Interviewer: The target is the ribonuclease P protein component from Rhodobacterales: MIKAPLLKPAALCPDAAGLLRIKDRPDFLRAARARKQPSPAFLLQARRRAETEPWPAEAIRVGFTCSKKVGNAVARNRAKRRLREIARLCLPHLGKPGWDYVLIGKAGATATRDFTRLQDDLRDALTRIHTSRRRGPPPDPAGAPQP

The starting design is a 71-residue minibinder: NLSEEEERRLKRQYRLHIEWLEDFMEEDLAEQAKEFYRSIREWLAENATPELYRKYMKEAERLYRAFLERQ

Co-folded model of the target and the binder:
């Protein structure tokens, strides 16, 4: 039975751009094991949710973390705020329904990179992370790849 | 073969991957470093010529092996 939204936990309240927020450590761990796309000022992680998960099936969810190197709580919150802003601009259009995204901030770069470039980085990362890739023969882990 | 521009783009993306691998290793995040190292191998297999794959994997393997020895 789906509980009525009168309980309105923060995890079920979309932001102004229609995005739900990832707050649970297990969901961050699931994203960390999934698809990854590095960018100059953040790392993007993305995973498709299973139908058994308790979130609305079409929702796009986003979470934000920073490395310990970013600094104290003030510095980390500043970096996360910039990541939140580019997420609000990009994910409603380039994110996929039913997917979780995590943006990991990087020391120095997240807070200082030109905002237009930071936004373009996320557009590029989302395009790359969702593009089907041709898989060539994988290298043999025990030895050098054969031509 | 890759054009000169394609090779420059490949090198930039490779360097970006290495920077993040180093960040995970410096923070002693062993599981994330392992996952990211695997991602580098896969990414190079999909995007590099065999010669560039061997060149770049030699560097990546050296860095990751040094991390494992410190564990």
């Amino acid at each position: 039975m789906i509980k009525a939204p009168l309980l309105k936990p923060a995890a079920l309240c979309p932001d102004a751009a229609g995005l739900l927020r990832i707050k649970d450590r297990p969901d961050f761990l699931r994203a960390a094991r999934a698809r990854k796309q590095p960018s100059p000022a953040f790392l993007l992680q993305a995973r498709r949710r299973a139908e058994t998960e308790p979130w609305p099936a079409e929702a796009i969810r986003v979470g934000f973390t920073c490395s310990k190197k970013v600094g104290n709580a003030v510095a980390r919150n500043r970096a996360k705020r910039r990541l939140r802003e580019i997420a609000r601009l990009c994910l409603p259009h380039l994110g996929k329904p039913g997917w979780d995204y995590v943006l990991i901030g990087k020391a120095g770069a997240t807070a200082t990179r030109d905002f237009t470039r930071l936004q373009d980085d996320l557009r590029d990362a989302l395009t790359r992370i969702h593009t089907s890739r041709r898989r060539g023969p994988p290298p043999d882990p025990a030895g050098a790849p054969q031509p | 073969n890759l054009s000169e521009e394609e090779e420059r783009r490949l090198k930039r993306q490779y360097r970006l991957h290495i920077e993040w691998l180093e960040d995970f290793m410096e923070e002693d995040l062993a599981e994330q470093a392992k996952e990211f190292y695997r991602s580098i191998r896969e990414w190079l297999a999909e995007n590099a010529t065999p010669e560039l794959y061997r060149k770049y994997m030699k560097e990546a393997e050296r860095l990751y092996r040094a991390f494992l020895e410190r564990q």

Where do they meet?

Designer: The binder's first two helices lie against target strands and loops, around Pro38, Phe42, Leu43 and Ile104. Basic target residues, including Lys69, Lys106, Arg128 and Arg133, border this nonpolar patch. All structures and binding outcomes here are computer predictions, not measurements.

Interviewer: With tryptophan in place of the binder's Arg41 and aspartate in place of Glu42, does the mutant retain less affinity?

Designer: Yes, far less is predicted, and no reliable pose emerges. Arg41 only grazes target Pro141, and Glu42 has no steady partner, so the contacts don't explain the loss. The starting design remains the parent sequence, the one each mutant is built on and compared with.

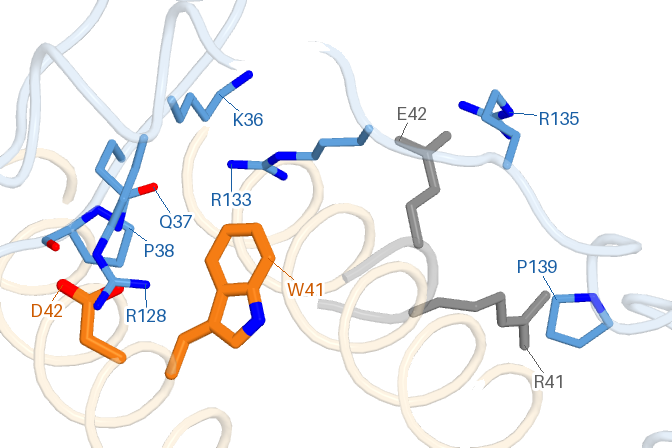
Tryptophan and aspartate in place of Arg41 and Glu42, overlaid on the earlier pose, with old side chains gray, new ones orange and target residues, including Lys36 and Arg133, blue. Dashes in these pictures mark polar contacts in a single prediction; a bond that most other predictions lack is treated as absent in the text.

Interviewer: Does glutamate in place of Arg9 compromise recognition?

Designer: No, predicted recognition improves. Arg9, on the first helix, sits near target Arg128, and glutamate turns that likely repulsion into a salt bridge. The pose shifts and binder Glu19 loses its bridge to target Lys106, apparently an affordable trade. Glu9 joins the parent sequence.

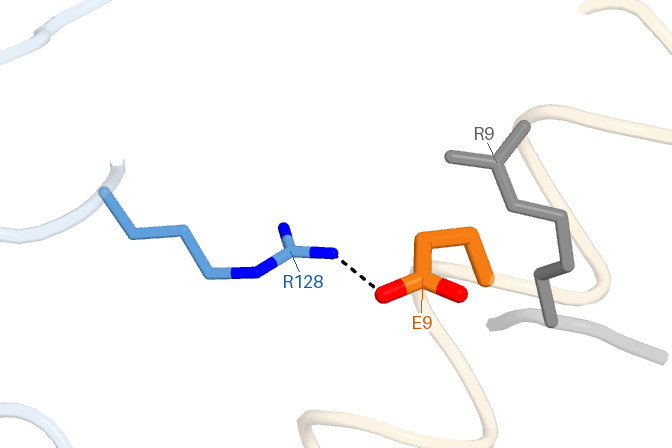
Glutamate in place of Arg9, with target Arg128.

Interviewer: Is the mutant with phenylalanine in place of Trp20 a stronger binder?

Designer: No, it's predicted to be far weaker, with no dependable pose. From the first helix, Trp20 rests against target Pro38, Phe42, Leu43, Ile104 and Lys106 and hydrogen-bonds to the target's Ser39 backbone. Phenylalanine is smaller and lacks the ring NH, so aromatic character alone seems insufficient.

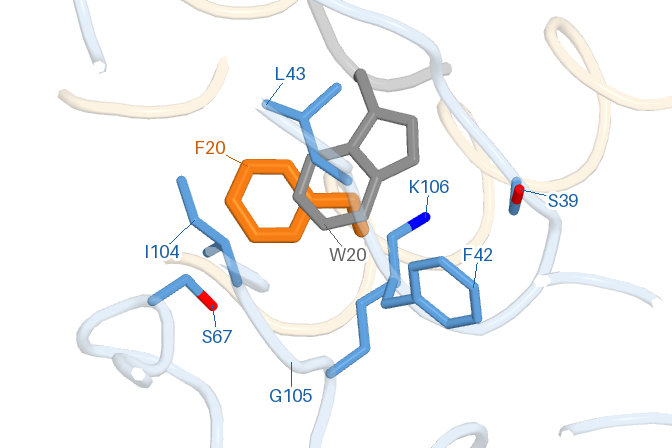
Phenylalanine in place of Trp20, overlaid on the earlier pose with target Ser39, Phe42 and Leu43.

Interviewer: Could proline in place of Asn47 boost binding?

Designer: No, modelled binding falls sharply, and the binder's placement becomes uncertain. Asn47 only brushes target Arg133, but it belongs to the second helix. Proline lacks the backbone NH that helices rely on and may distort this one.

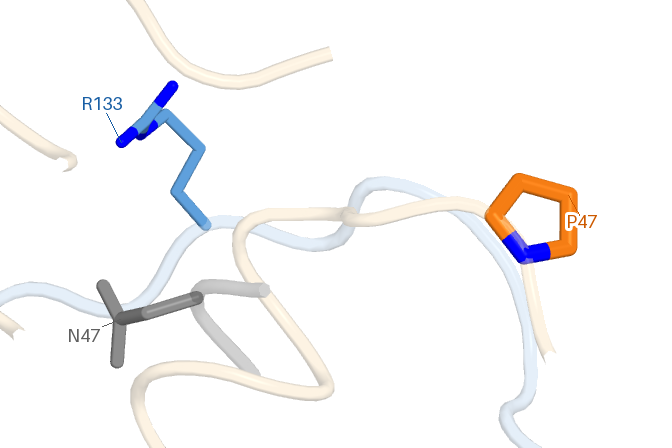
Proline in place of Asn47, overlaid on the earlier pose with target Arg133.

Interviewer: Would arginine in place of Trp20 hurt how the binder sticks?

Designer: Yes, it's predicted to hurt badly, leaving no convincing pose. Arginine can donate hydrogen bonds, but it would bring positive charge onto a nonpolar patch beside target Lys106, probably a poor substitute for the broad ring.

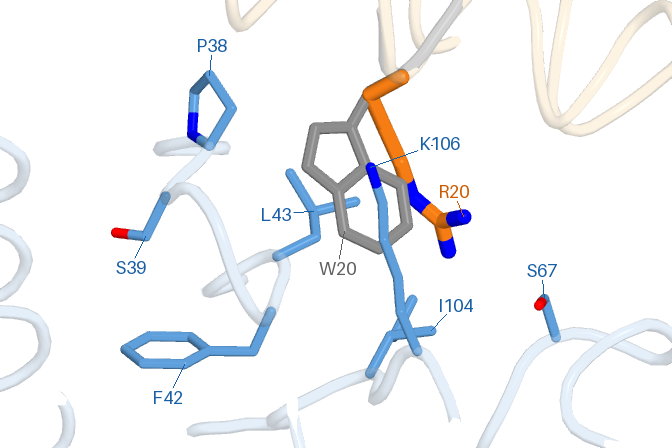
Arginine in place of Trp20, overlaid on the earlier pose with target Phe42, Ile104 and Lys106.

Interviewer: With tyrosine in place of Glu35, does the mutant retain less affinity than the parent sequence?

Designer: No, it's predicted to hold far more. Glu35, on the second helix, already leans against target Arg33. Tyrosine keeps that contact and adds a hydrogen bond as the pose shifts. Its ring plausibly offers the arginine a broader surface. Tyr35 is carried forward.

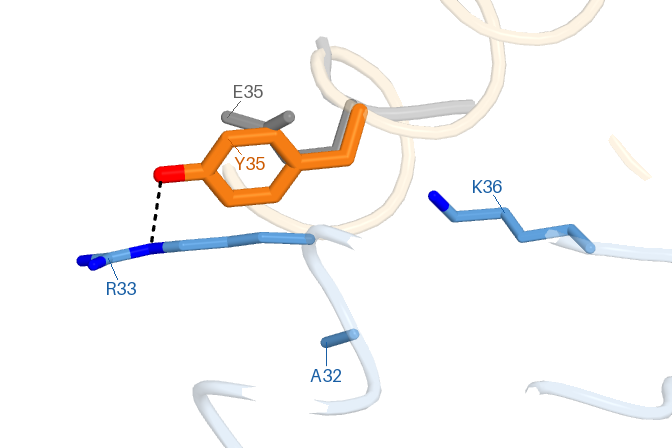
Tyrosine in place of Glu35, with target Ala32, Arg33 and Lys36.

Interviewer: Does tyrosine in place of Asn47 compromise recognition?

Designer: No, computed recognition is about the same. Asparagine skims target Arg133 and Arg135, whereas tyrosine settles against Arg133. The closer contact brings no evident benefit, so the parent sequence keeps Asn47.

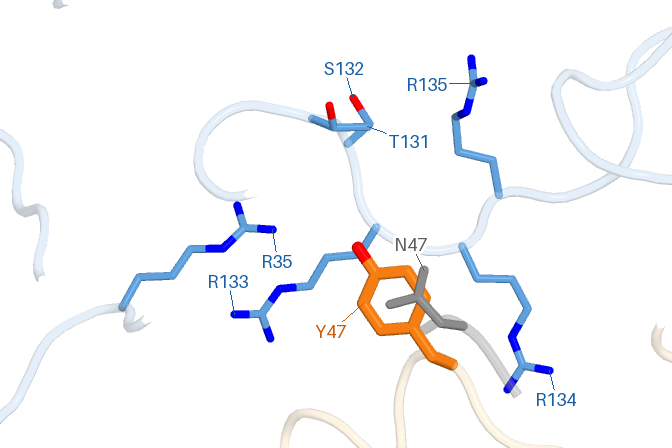
Tyrosine in place of Asn47, with target Thr131, Arg133 and Arg135.

Interviewer: Does leucine in place of Glu27 make a stronger binder?

Designer: No, a far weaker one is predicted, without a trustworthy pose. Glu27, on the first helix, hydrogen-bonds to target Ser67 and lies against Lys69. Leucine's side chain cannot hydrogen-bond and probably suits this polar edge poorly.

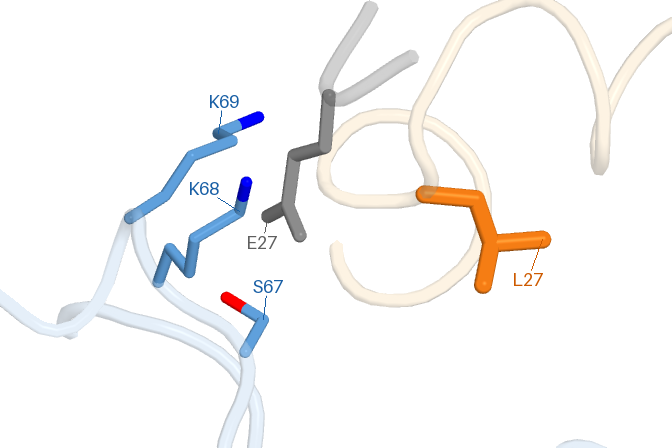
Leucine in place of Glu27, overlaid on the earlier pose with target Ser67, Lys68 and Lys69.

Interviewer: Now that the binder carries Tyr35, could proline in place of Asn47 boost binding?

Designer: No, predicted binding again drops steeply, with no settled pose. Only glancing contacts with target Arg133 and Arg135 are at stake, so a disturbed helix remains the likelier cause.

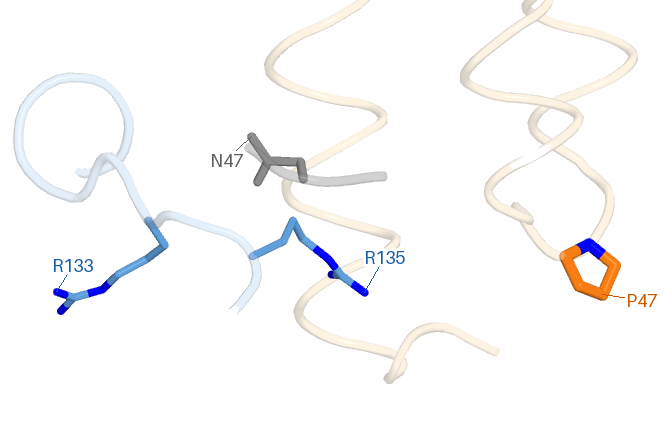
Proline in place of Asn47, overlaid on the earlier pose with target Arg133 and Arg135.

Interviewer: Would tyrosine in place of Phe24, together with threonine in place of Tyr35, hurt binding?

Designer: Yes, the pair is predicted to hurt greatly, and no clear pose results. Phe24, on the first helix, touches target Leu43, where a hydroxyl may be unwelcome. Threonine may be too short to keep Tyr35's contacts with target Arg33. Either replacement, or both, could be responsible.

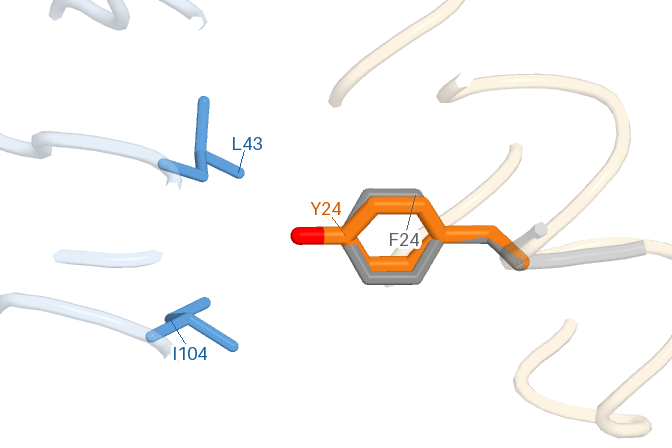
Tyrosine in place of Phe24, overlaid on the earlier pose with target Leu43 and Ile104.

Interviewer: Does the mutant with aspartate in place of Trp20 retain less affinity?

Designer: Yes, far less by prediction, and its placement is unreliable. Short, charged aspartate cannot cover target Pro38, Phe42 and Leu43 as tryptophan does. Any attraction to target Lys106 apparently fails to compensate.

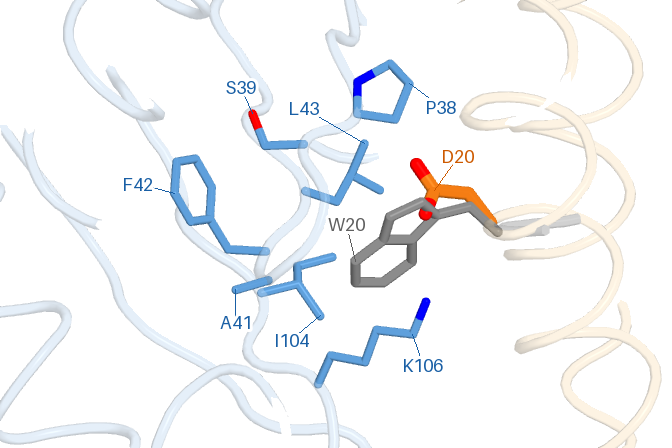
Aspartate in place of Trp20, overlaid on the earlier pose with target Pro38, Phe42, Leu43 and Lys106.

Interviewer: Does lysine in place of Leu16 compromise recognition?

Designer: Yes, modelled recognition is severely compromised, with no credible pose. Leu16, a helical turn from Trp20, covers target Pro38, Ser39 and Pro40. That stretch offers no countercharge, so partly burying a lysine there is probably costly.

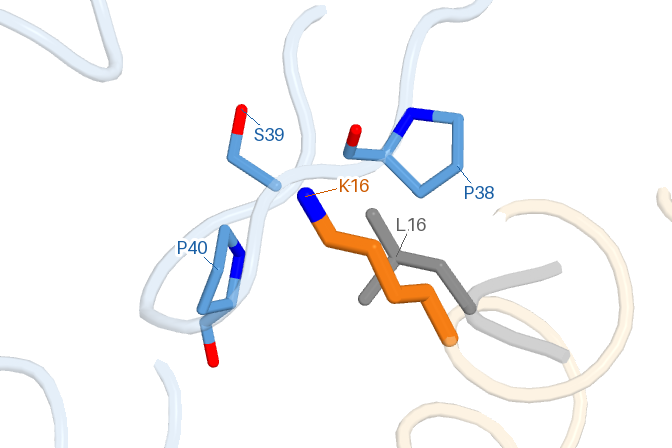
Lysine in place of Leu16, overlaid on the earlier pose with target Pro38, Ser39 and Pro40.

Interviewer: Is the binder stronger with alanine in place of Leu16 and tyrosine in place of Phe36?

Designer: No, it's expected to be weaker. Alanine reaches only target Pro38. On the second helix, tyrosine keeps Phe36's contacts with target Lys36 and Leu43 but loses Pro38. The binder's own Ser39 gains packing and a hydrogen bond with target Lys36, while its Gln13 leaves target Arg128 and Trp20 loses its hydrogen bond. Thinner packing may explain the decline, but neither replacement can be singled out.

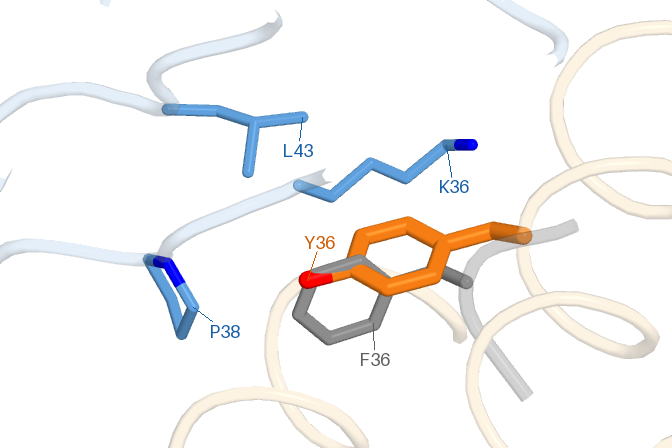
Tyrosine in place of Phe36, with target Lys36, Pro38 and Leu43.

Interviewer: Could threonine in place of Glu27 boost binding?

Designer: No, predicted binding stays about level. Threonine gives up the hydrogen bond to target Ser67 but nestles against it and Lys69. Binder Asp28 now meets Ser67 and hydrogen-bonds to the target's Lys68 backbone, while binder Phe24 reaches target Ile104. These gains may offset the loss. The parent sequence keeps Glu27.

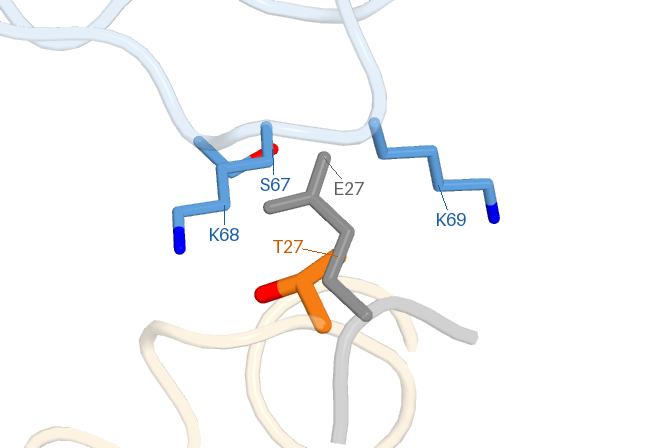
Threonine in place of Glu27, with target Ser67, Lys68 and Lys69.

Interviewer: Would methionine in place of Phe36 and tryptophan in place of Asn47 hurt how the binder sticks?

Designer: No, they're actually predicted to help. Of Phe36's target contacts, methionine keeps only Leu43, but tryptophan lies against target Thr131 and Arg133, where asparagine hardly reaches. Binder Tyr35 also picks up target Ala32, and binder Glu46 hydrogen-bonds to the Arg133 backbone. The credit belongs to the pair, and both enter the parent sequence.

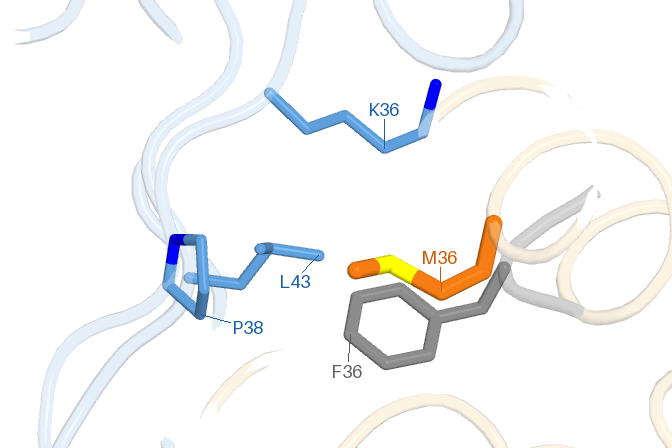
Methionine in place of Phe36, with target Lys36, Pro38 and Leu43.

Interviewer: With leucine in place of Trp20, does the mutant retain less affinity?

Designer: Yes, its computed affinity is far lower. In a shifted pose, leucine still touches target Pro38, Leu43 and Lys106 but loses Phe42, Ile104 and the bond to the target's Ser39 backbone. Being nonpolar is apparently not enough.

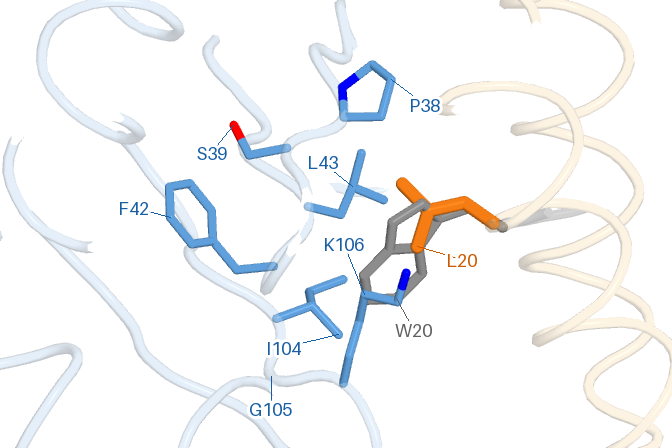
Leucine in place of Trp20, with target Pro38, Phe42, Leu43 and Ile104.

Interviewer: Do methionine in place of Pro50 and asparagine in place of Arg54 compromise recognition?

Designer: No, predicted recognition is essentially unaffected. Both positions lie on the third helix, without lasting target contact before or after. Neither replacement is kept.

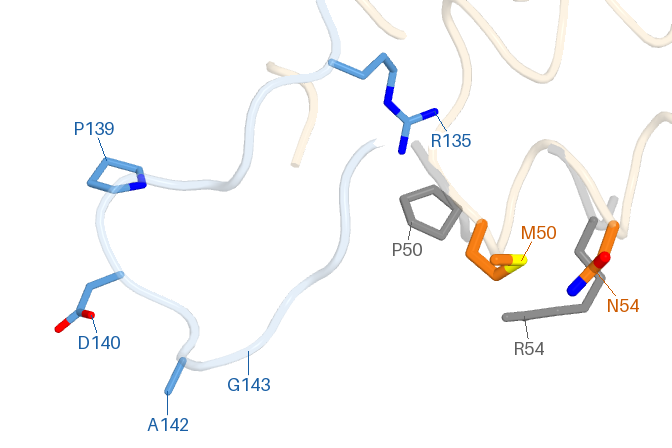
Methionine and asparagine in place of Pro50 and Arg54, with target Arg135, Pro139 and Asp140.

Interviewer: Which design comes out best overall?

Designer: The one carrying Glu9, Tyr35, Met36 and Trp47, which has a confidently modelled interface and is predicted to bind far better than the start: NLSEEEERELKRQYRLHIEWLEDFMEEDLAEQAKYMYRSIREWLAEWATPELYRKYMKEAERLYRAFLERQ

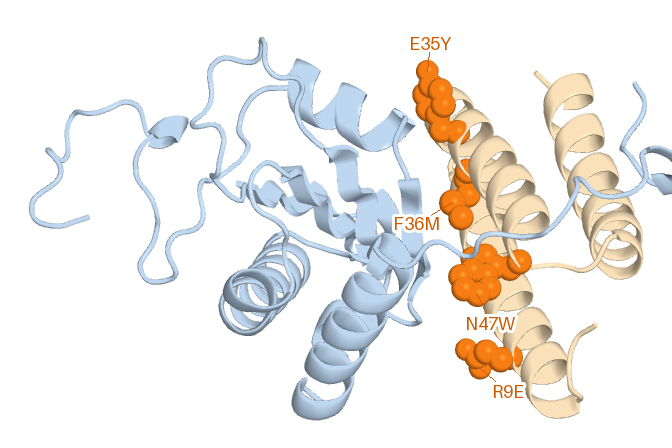
The whole final complex, with the target pale blue, the binder pale orange and side chains that differ from the start as orange spheres.

Interviewer: What does this target want from a binder?

Designer: At the center, the predictions favor tryptophan at binder position 20, seemingly for its combination of a broad ring and a hydrogen-bond donor. Nonpolar side chains surround it, with Leu16 over target Pro38 and Pro40, and Phe24 against target Leu43.

At the rim, they favor glutamate at 9 facing target Arg128, tyrosine at 35 against target Arg33, and a polar residue, glutamate or threonine, at 27 beside target Ser67. Methionine at 36 and tryptophan at 47 are favored as a pair.

They argue against replacing Trp20, and against arginine at 9, lysine at 16, leucine at 27 or proline at 47.